# Fitting a minibinder to a response regulatory domain

The starting design is a 92-residue minibinder that lays its third and fourth helices against a response regulatory domain-containing protein.

Target sequence: MSMRCLLVDDSIRFLEAARSLLERDGIPVVGVALSGTEALAQAAELTPDIVLVDLELDGESGFDVAVELTRSVSCVIILISTHALDDVQELVAGSPARGFLPKSALSARAIRELLGGDGEGPPA

Starting design: SLSEEELREKARELKEFIMSKLEDEDEEIDEKEIAKRLRGDFGYDEEDAITLAKMLKRQINAAKSIEEAKEYVDEFIEAIIKVEEERARASQ

Co-folded model of the target and the binder:
Amino acid sequence: MSMRCLLVDDSIRFLEAARSLLERDGIPVVGVALSGTEALAQAAELTPDIVLVDLELDGESGFDVAVELTRSVSCVIILISTHALDDVQELVAGSPARGFLPKSALSARAIRELLGGDGEGPPA
Amino acid sequence: SLSEEELREKARELKEFIMSKLEDEDEEIDEKEIAKRLRGDFGYDEEDAITLAKMLKRQINAAKSIEEAKEYVDEFIEAIIKVEEERARASQ
């Protein structure tokens, strides 16, 4: 089963390297975006199932991007950060995101676990 | 400054470092050393470098075989090279 992912982070180096690692884990990264504006445009065009949004975007907040995405497209948002959940818990709890993952914990397994039993579809 | 040839040399050095650790079945990958090279040779900032190194280490440790782990390393190194080559073209 494939969950089409859009990855949002302000570092192109991070985005492309992380894409390679996630795709190896079985998560197709159908697009990467460097900003909230790019993320909104690509989400509308690509209709991803999941959008991974870095909380720390240059010049803007990933929280604000998540809010705009929820208003614009039908997708599941996961917030990511180099910080631990305890450090950003209030921001995440007030967000429209389904949940949060530390960036170093990104994997197909971690994403599936965060989505819970709701995310299990028919076997492919 | 780094040329395409220097980029590939640095990428080869990082790849060989990681591969040597894979070939020793008891040796643990040191993600701090990978991150240091990502920062120093490839321009990653500190937080991204350690994040990527930890992601790669986790995948290596979960690999079903050494051959699969080597494939993960190859793909990671190729992604680094591709990004730097694309950035060089975009800055022309």

Binder residues T51, L52 and M55 cover a nonpolar patch formed by target F14, A17, A18 and L21. Around it, binder D48 pairs with target K103, binder E71 and E75 with target R24, and binder E84 with target R13. All structures and binding effects here come from computation rather than experiment. Each design is compared with the parent sequence, meaning the best one so far.

## G43W

What does G43W do in the loop before binder helix 3? Predicted binding is essentially unchanged. Glycine's backbone hydrogen bond to target R13 gives way to tryptophan resting against that arginine, while binder Y44 gains a hydrogen bond to the arginine's backbone. Gains and losses may cancel, and G43 stays.

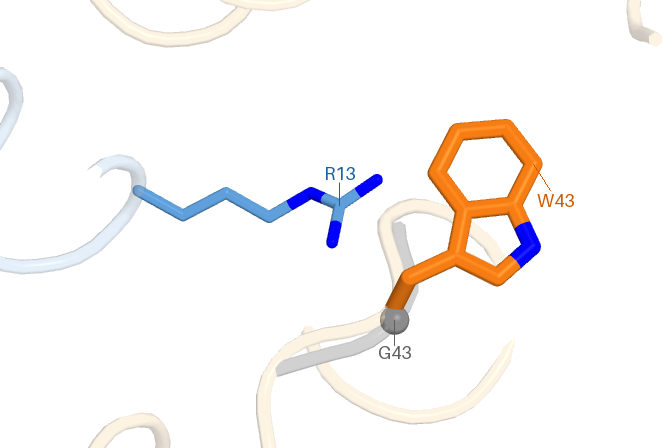
G43W beside target R13, with the old side chain gray, the new one orange and target residues blue. Dashes in these pictures mark polar contacts in a single prediction; only those that persist from model to model count as bonds in the text.

## D48Y

How does D48Y fare in helix 3? By the model, this design is far less likely to bind, and it is dropped. Aspartate hydrogen-bonds to target S11, touches F14 and forms a salt bridge with K103. The variant cannot be placed reliably, so crowding by the ring is only a possible explanation.

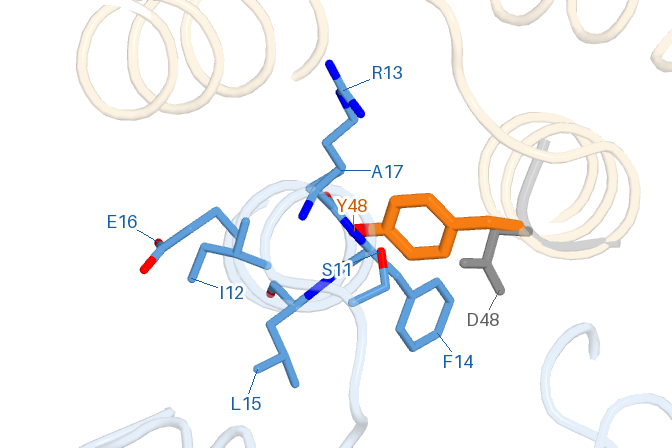
D48Y overlaid on the parent's pose, with target residues S11 through A17.

## S1G

What follows from S1G at the binder's amino terminus? The mutation is predicted to be harmless but brings no gain, so S1 remains. Neither residue makes lasting contact with the target.

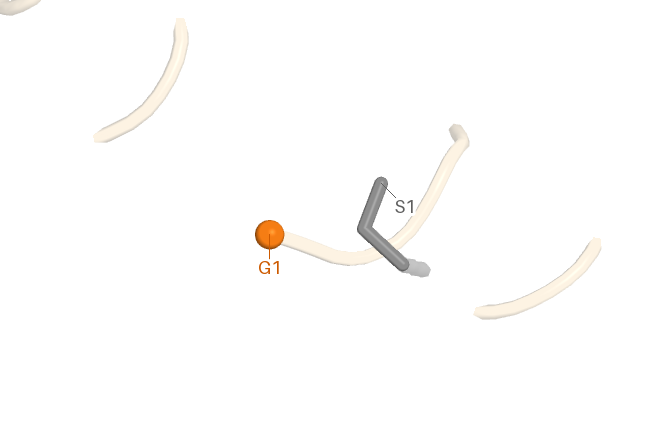
S1G, with the old binder overlaid on the new pose and no target residue near enough to draw.

## R58K

What happens when R58K exchanges positive side chains in helix 3? Predicted binding holds level, and R58 stays. Arginine hydrogen-bonds to the target backbone at S104 and L106 and touches A105. Lysine keeps only the S104 bond, though a new one between binder E47 and target T82 may compensate.

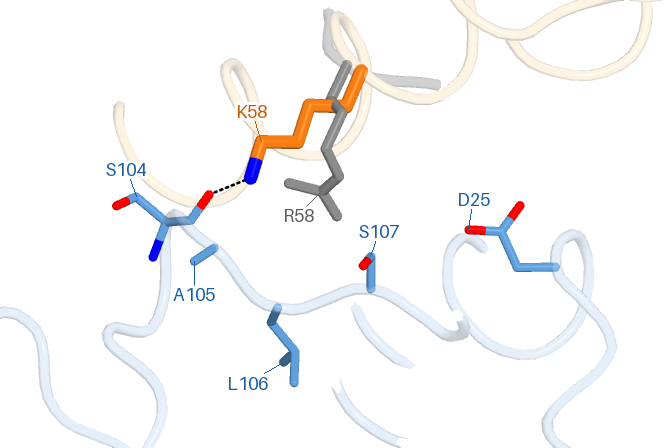
R58K with target D25, S104, A105, L106 and S107.

## L52Y

How does the middle of helix 3 respond to L52Y? The mutation is predicted to destabilize the complex and is not kept. Leucine nestles against target F14, A17 and A18, whereas tyrosine finds no stable contact. Binder D48 and T51 also lose touch with target F14, suggesting that the larger, more polar side chain disturbs the fit.

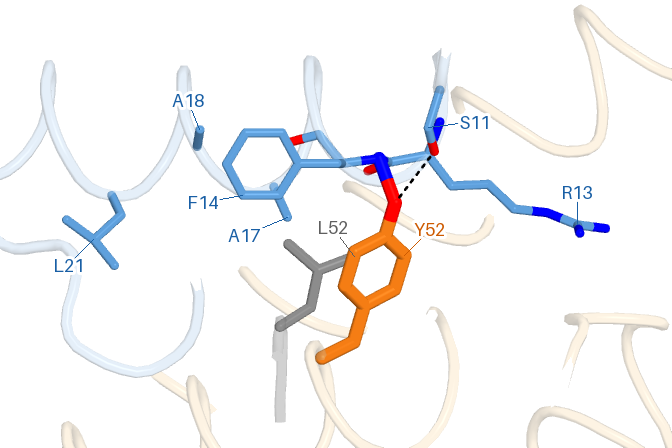
L52Y with target S11, R13, F14, A17, A18 and L21.

## E47K

What comes of reversing a helix 3 charge with E47K? Predicted binding is improved, and this design becomes the parent sequence. Lysine keeps glutamate's contact with target T82 and adds a salt bridge to target E56, while binder K82 pairs with target E16. These attractions apparently outweigh losses that include binder D48's bridge to target K103.

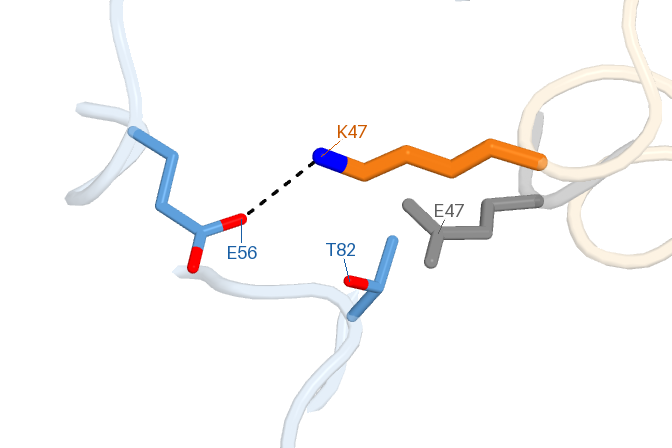
E47K with target E56 and T82.

## K54L

What is the effect of K54L, also in helix 3? It is predicted to be helpful and joins E47K in the parent sequence. Both side chains lie against target S104, so the contacts do not explain the gain. Leucine may offer a better nonpolar surface with less flexibility.

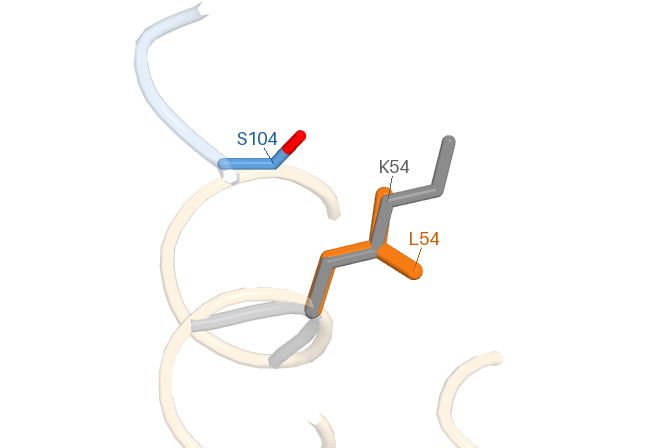
K54L beside target S104.

## E71Y

How does E71Y play out in helix 4? The model finds this design about as likely to bind, and E71 stays. A salt bridge to target R24 is replaced by tyrosine leaning on the same arginine, which also gains a hydrogen bond from binder Q59. The exchange appears even.

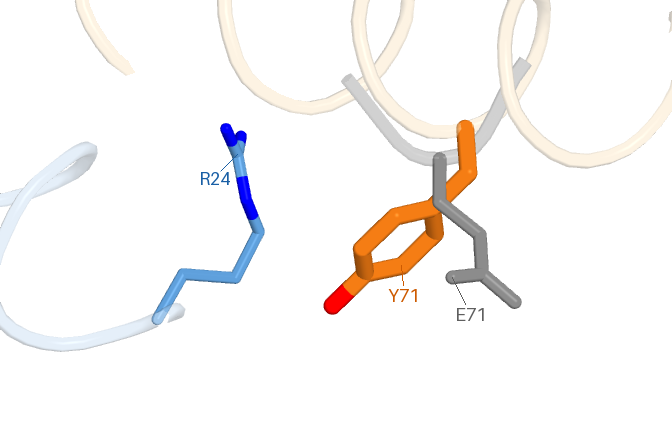
E71Y beside target R24.

## E75A

What happens when E75A shortens a helix 4 side chain? The mutation is predicted to stabilize the complex and is carried forward. Glutamate's salt bridge to target R24 goes, and alanine sits against target S20, hydrogen-bonding to it through the binder backbone. Binder M55 gains contact with target A18 and L21, so a small residue may let the helices settle more snugly.

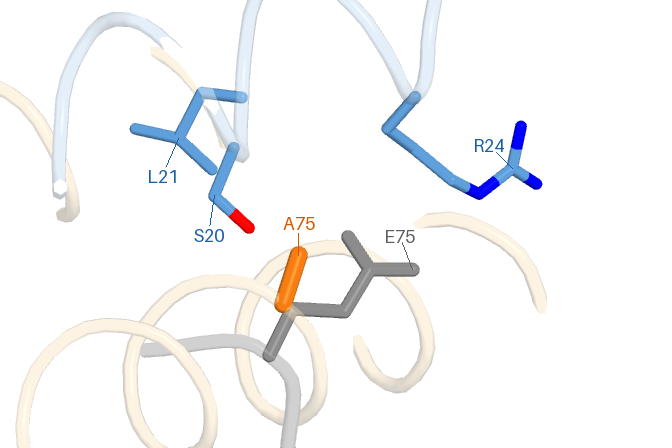
E75A with target S20, L21 and R24.

## F42L

With E47K, K54L and E75A in place, what does F42L do in helix 2? It leaves predicted binding about the same and is not adopted. The F42 backbone hydrogen-bonds to target R13, while leucine only grazes it, suggesting that this bond contributes little.

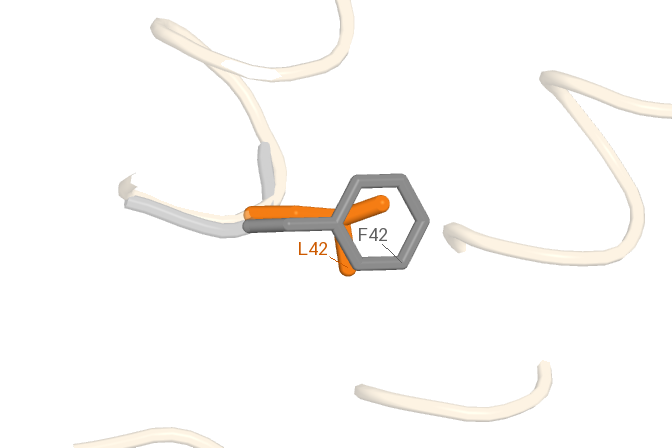
F42L, with no target residue near enough to draw.

## G43T

How does the binder's loop take G43T? Predicted binding is reduced, so glycine remains. The backbone hydrogen bond to target R13 survives, but binder A75 loses its close fit against target S20. Since tryptophan is tolerated in the starting design, threonine's branching next to the backbone is a likelier cause than size.

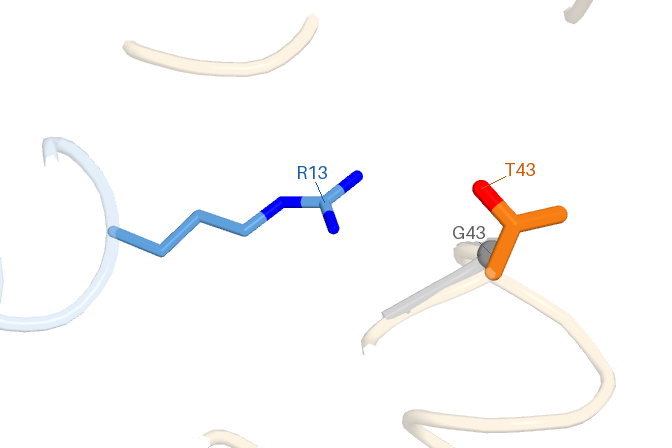
G43T beside target R13.

## D48Q

What results when D48Q removes a helix 3 charge? The mutation is predicted to be harmless, and the parent sequence stands. Glutamine preserves the hydrogen bond to target S11 and adds another to R13. Aspartate's bridge to target K103 is already absent in this parent, which may be why a neutral polar residue serves equally well.

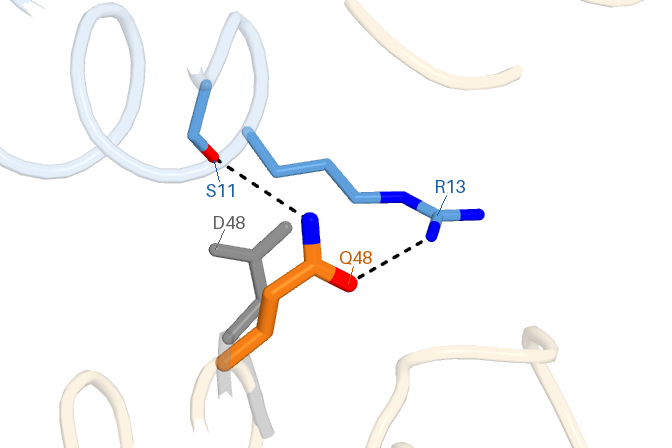
D48Q with target S11 and R13.

## A75K

Where does A75K leave the design? It is far less likely to bind, by the model, and alanine is retained. Lysine keeps the backbone hydrogen bond to target S20 but loses alanine's snug contact, and binder M55 parts from target F14 and A17. A long side chain may shift helix 4, and its positive charge may be unwelcome near target R24.

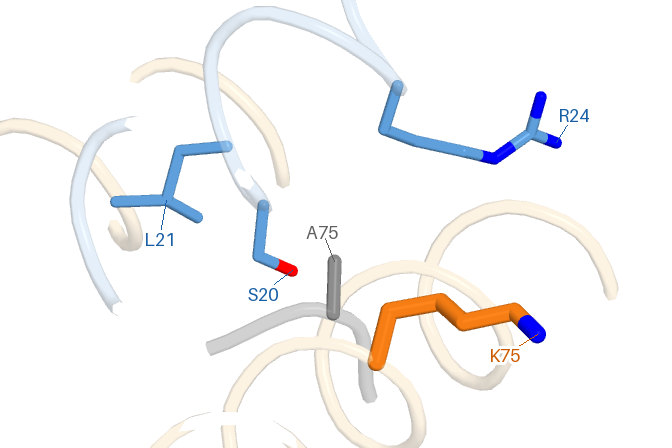
A75K with target S20, L21 and R24.

## E84M

What does E84M do farther along helix 4? It is predicted to be very harmful and is discarded. Glutamate forms a salt bridge with target R13, whereas methionine makes no persistent target contact. That charge pair probably anchors this end of the helix.

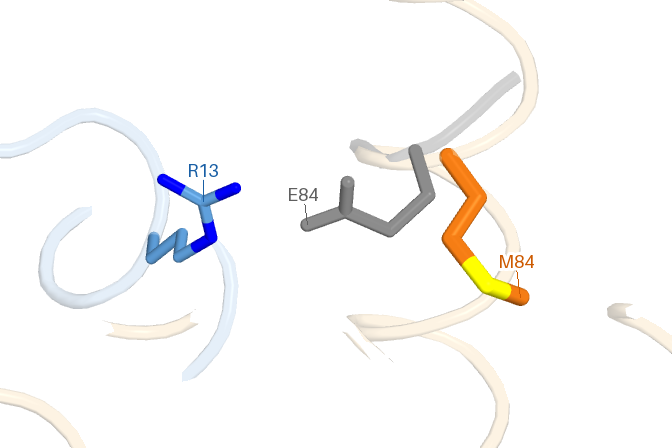
E84M beside target R13.

## Q59N

How does the shorter amide of Q59N fare in helix 3? Predicted binding is about the same, so Q59 stays. Glutamine only brushes target L21, D25 and S107 in this parent. Asparagine hydrogen-bonds to the backbone of target L106, perhaps merely replacing a bond to water.

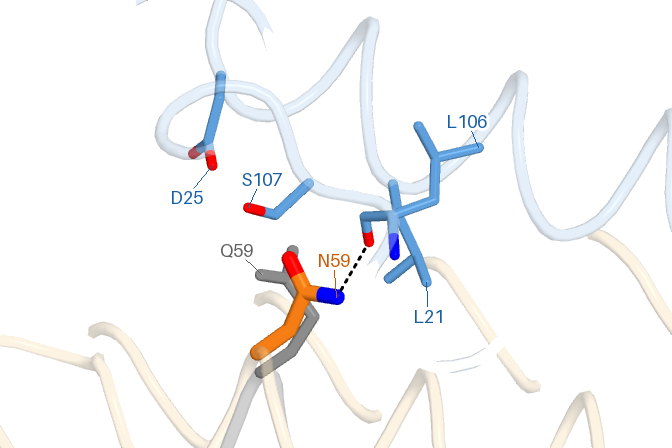
Q59N with target L21, D25, L106 and S107.

## G43D

What happens when G43D puts an acid in the loop? The mutation is predicted to be harmless, and the parent sequence is unchanged. Aspartate makes the same backbone hydrogen bond to target R13 as glycine, without adding a salt bridge. Its tolerance fits the idea that threonine's branching is what troubles this loop.

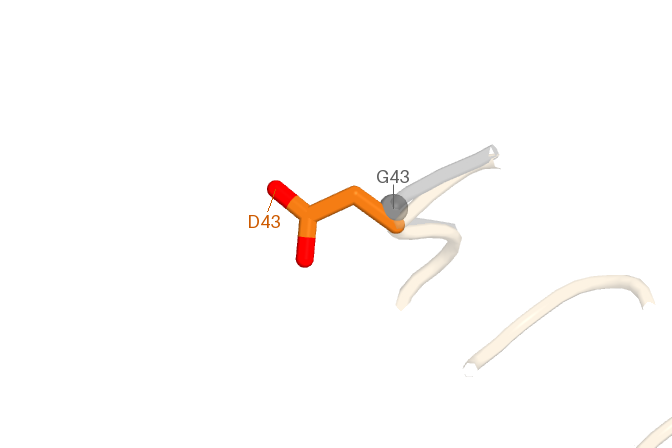
G43D, with no target residue near enough to draw.

## L52Y with E47K, K54L and E75A

How does L52Y behave in the current parent sequence? Predicted binding is sharply reduced, and leucine stays. Here leucine touches target R13 and F14, while tyrosine reaches only A17. Binder Y72 also loses contact with target L21, and binder A75 its fit against target S20, suggesting that the ring disturbs helix 4.

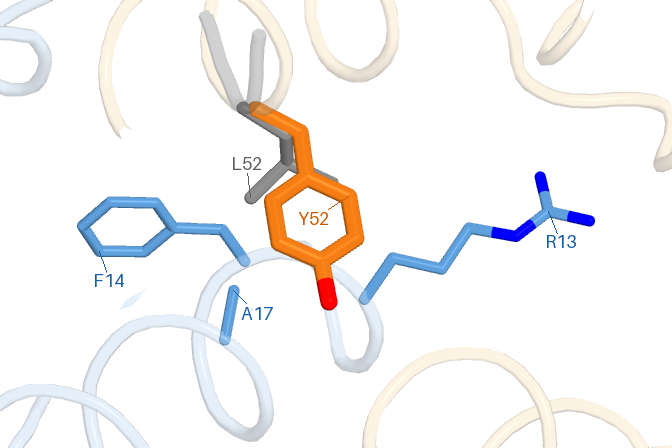
L52Y with target R13, F14 and A17.

## Y72F

What follows when Y72F removes a hydroxyl from helix 4? The mutation is predicted to destabilize the complex and is left out. Both rings rest against target L21, R24 and D25, but only tyrosine hydrogen-bonds to D25. Losing that bond is a plausible cause, although contacts also rearrange around binder L52 and M55.

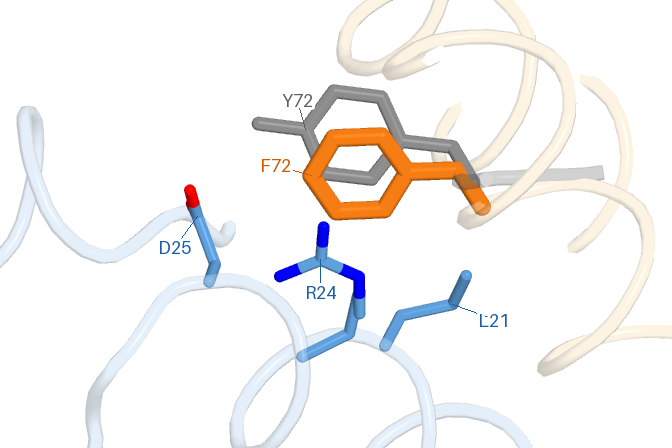
Y72F with target L21, R24 and D25.

## The design with E47K, K54L and E75A

The best design overall carries E47K, K54L and E75A. By the model, it is far more likely to bind than the starting design, and its interface is predicted with confidence.

Final sequence: SLSEEELREKARELKEFIMSKLEDEDEEIDEKEIAKRLRGDFGYDEKDAITLALMLKRQINAAKSIEEAKEYVDAFIEAIIKVEEERARASQ

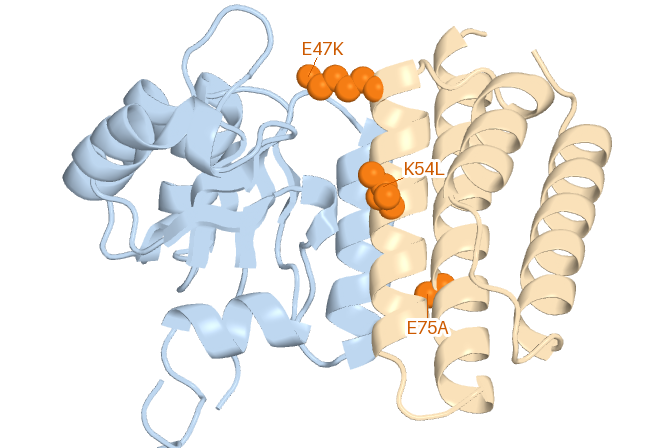
The final complex, with the target pale blue, the binder pale orange and the side chains changed by E47K, K54L and E75A as orange spheres.

## What this target wants from a binder

The predictions favor a close-fitting center, with binder T51, L52 and M55 covering the nonpolar surface around target F14. Among the residues tried, they prefer leucine at binder positions 52 and 54, and a small alanine at 75, facing target S20.

Around that center, they favor glutamate at binder position 84 for target R13, tyrosine at 72 for target D25, and aspartate or glutamine at 48 for target S11. Lysine is preferred to glutamate at 47, although its bridge to target E56 does not persist in the final model.

The substitutions tried at binder positions 1, 42, 58, 59 and 71 make little predicted difference. The predictions argue against tyrosine at 48 or 52, threonine at 43, lysine at 75, and removing either the hydroxyl at 72 or the negative charge at 84.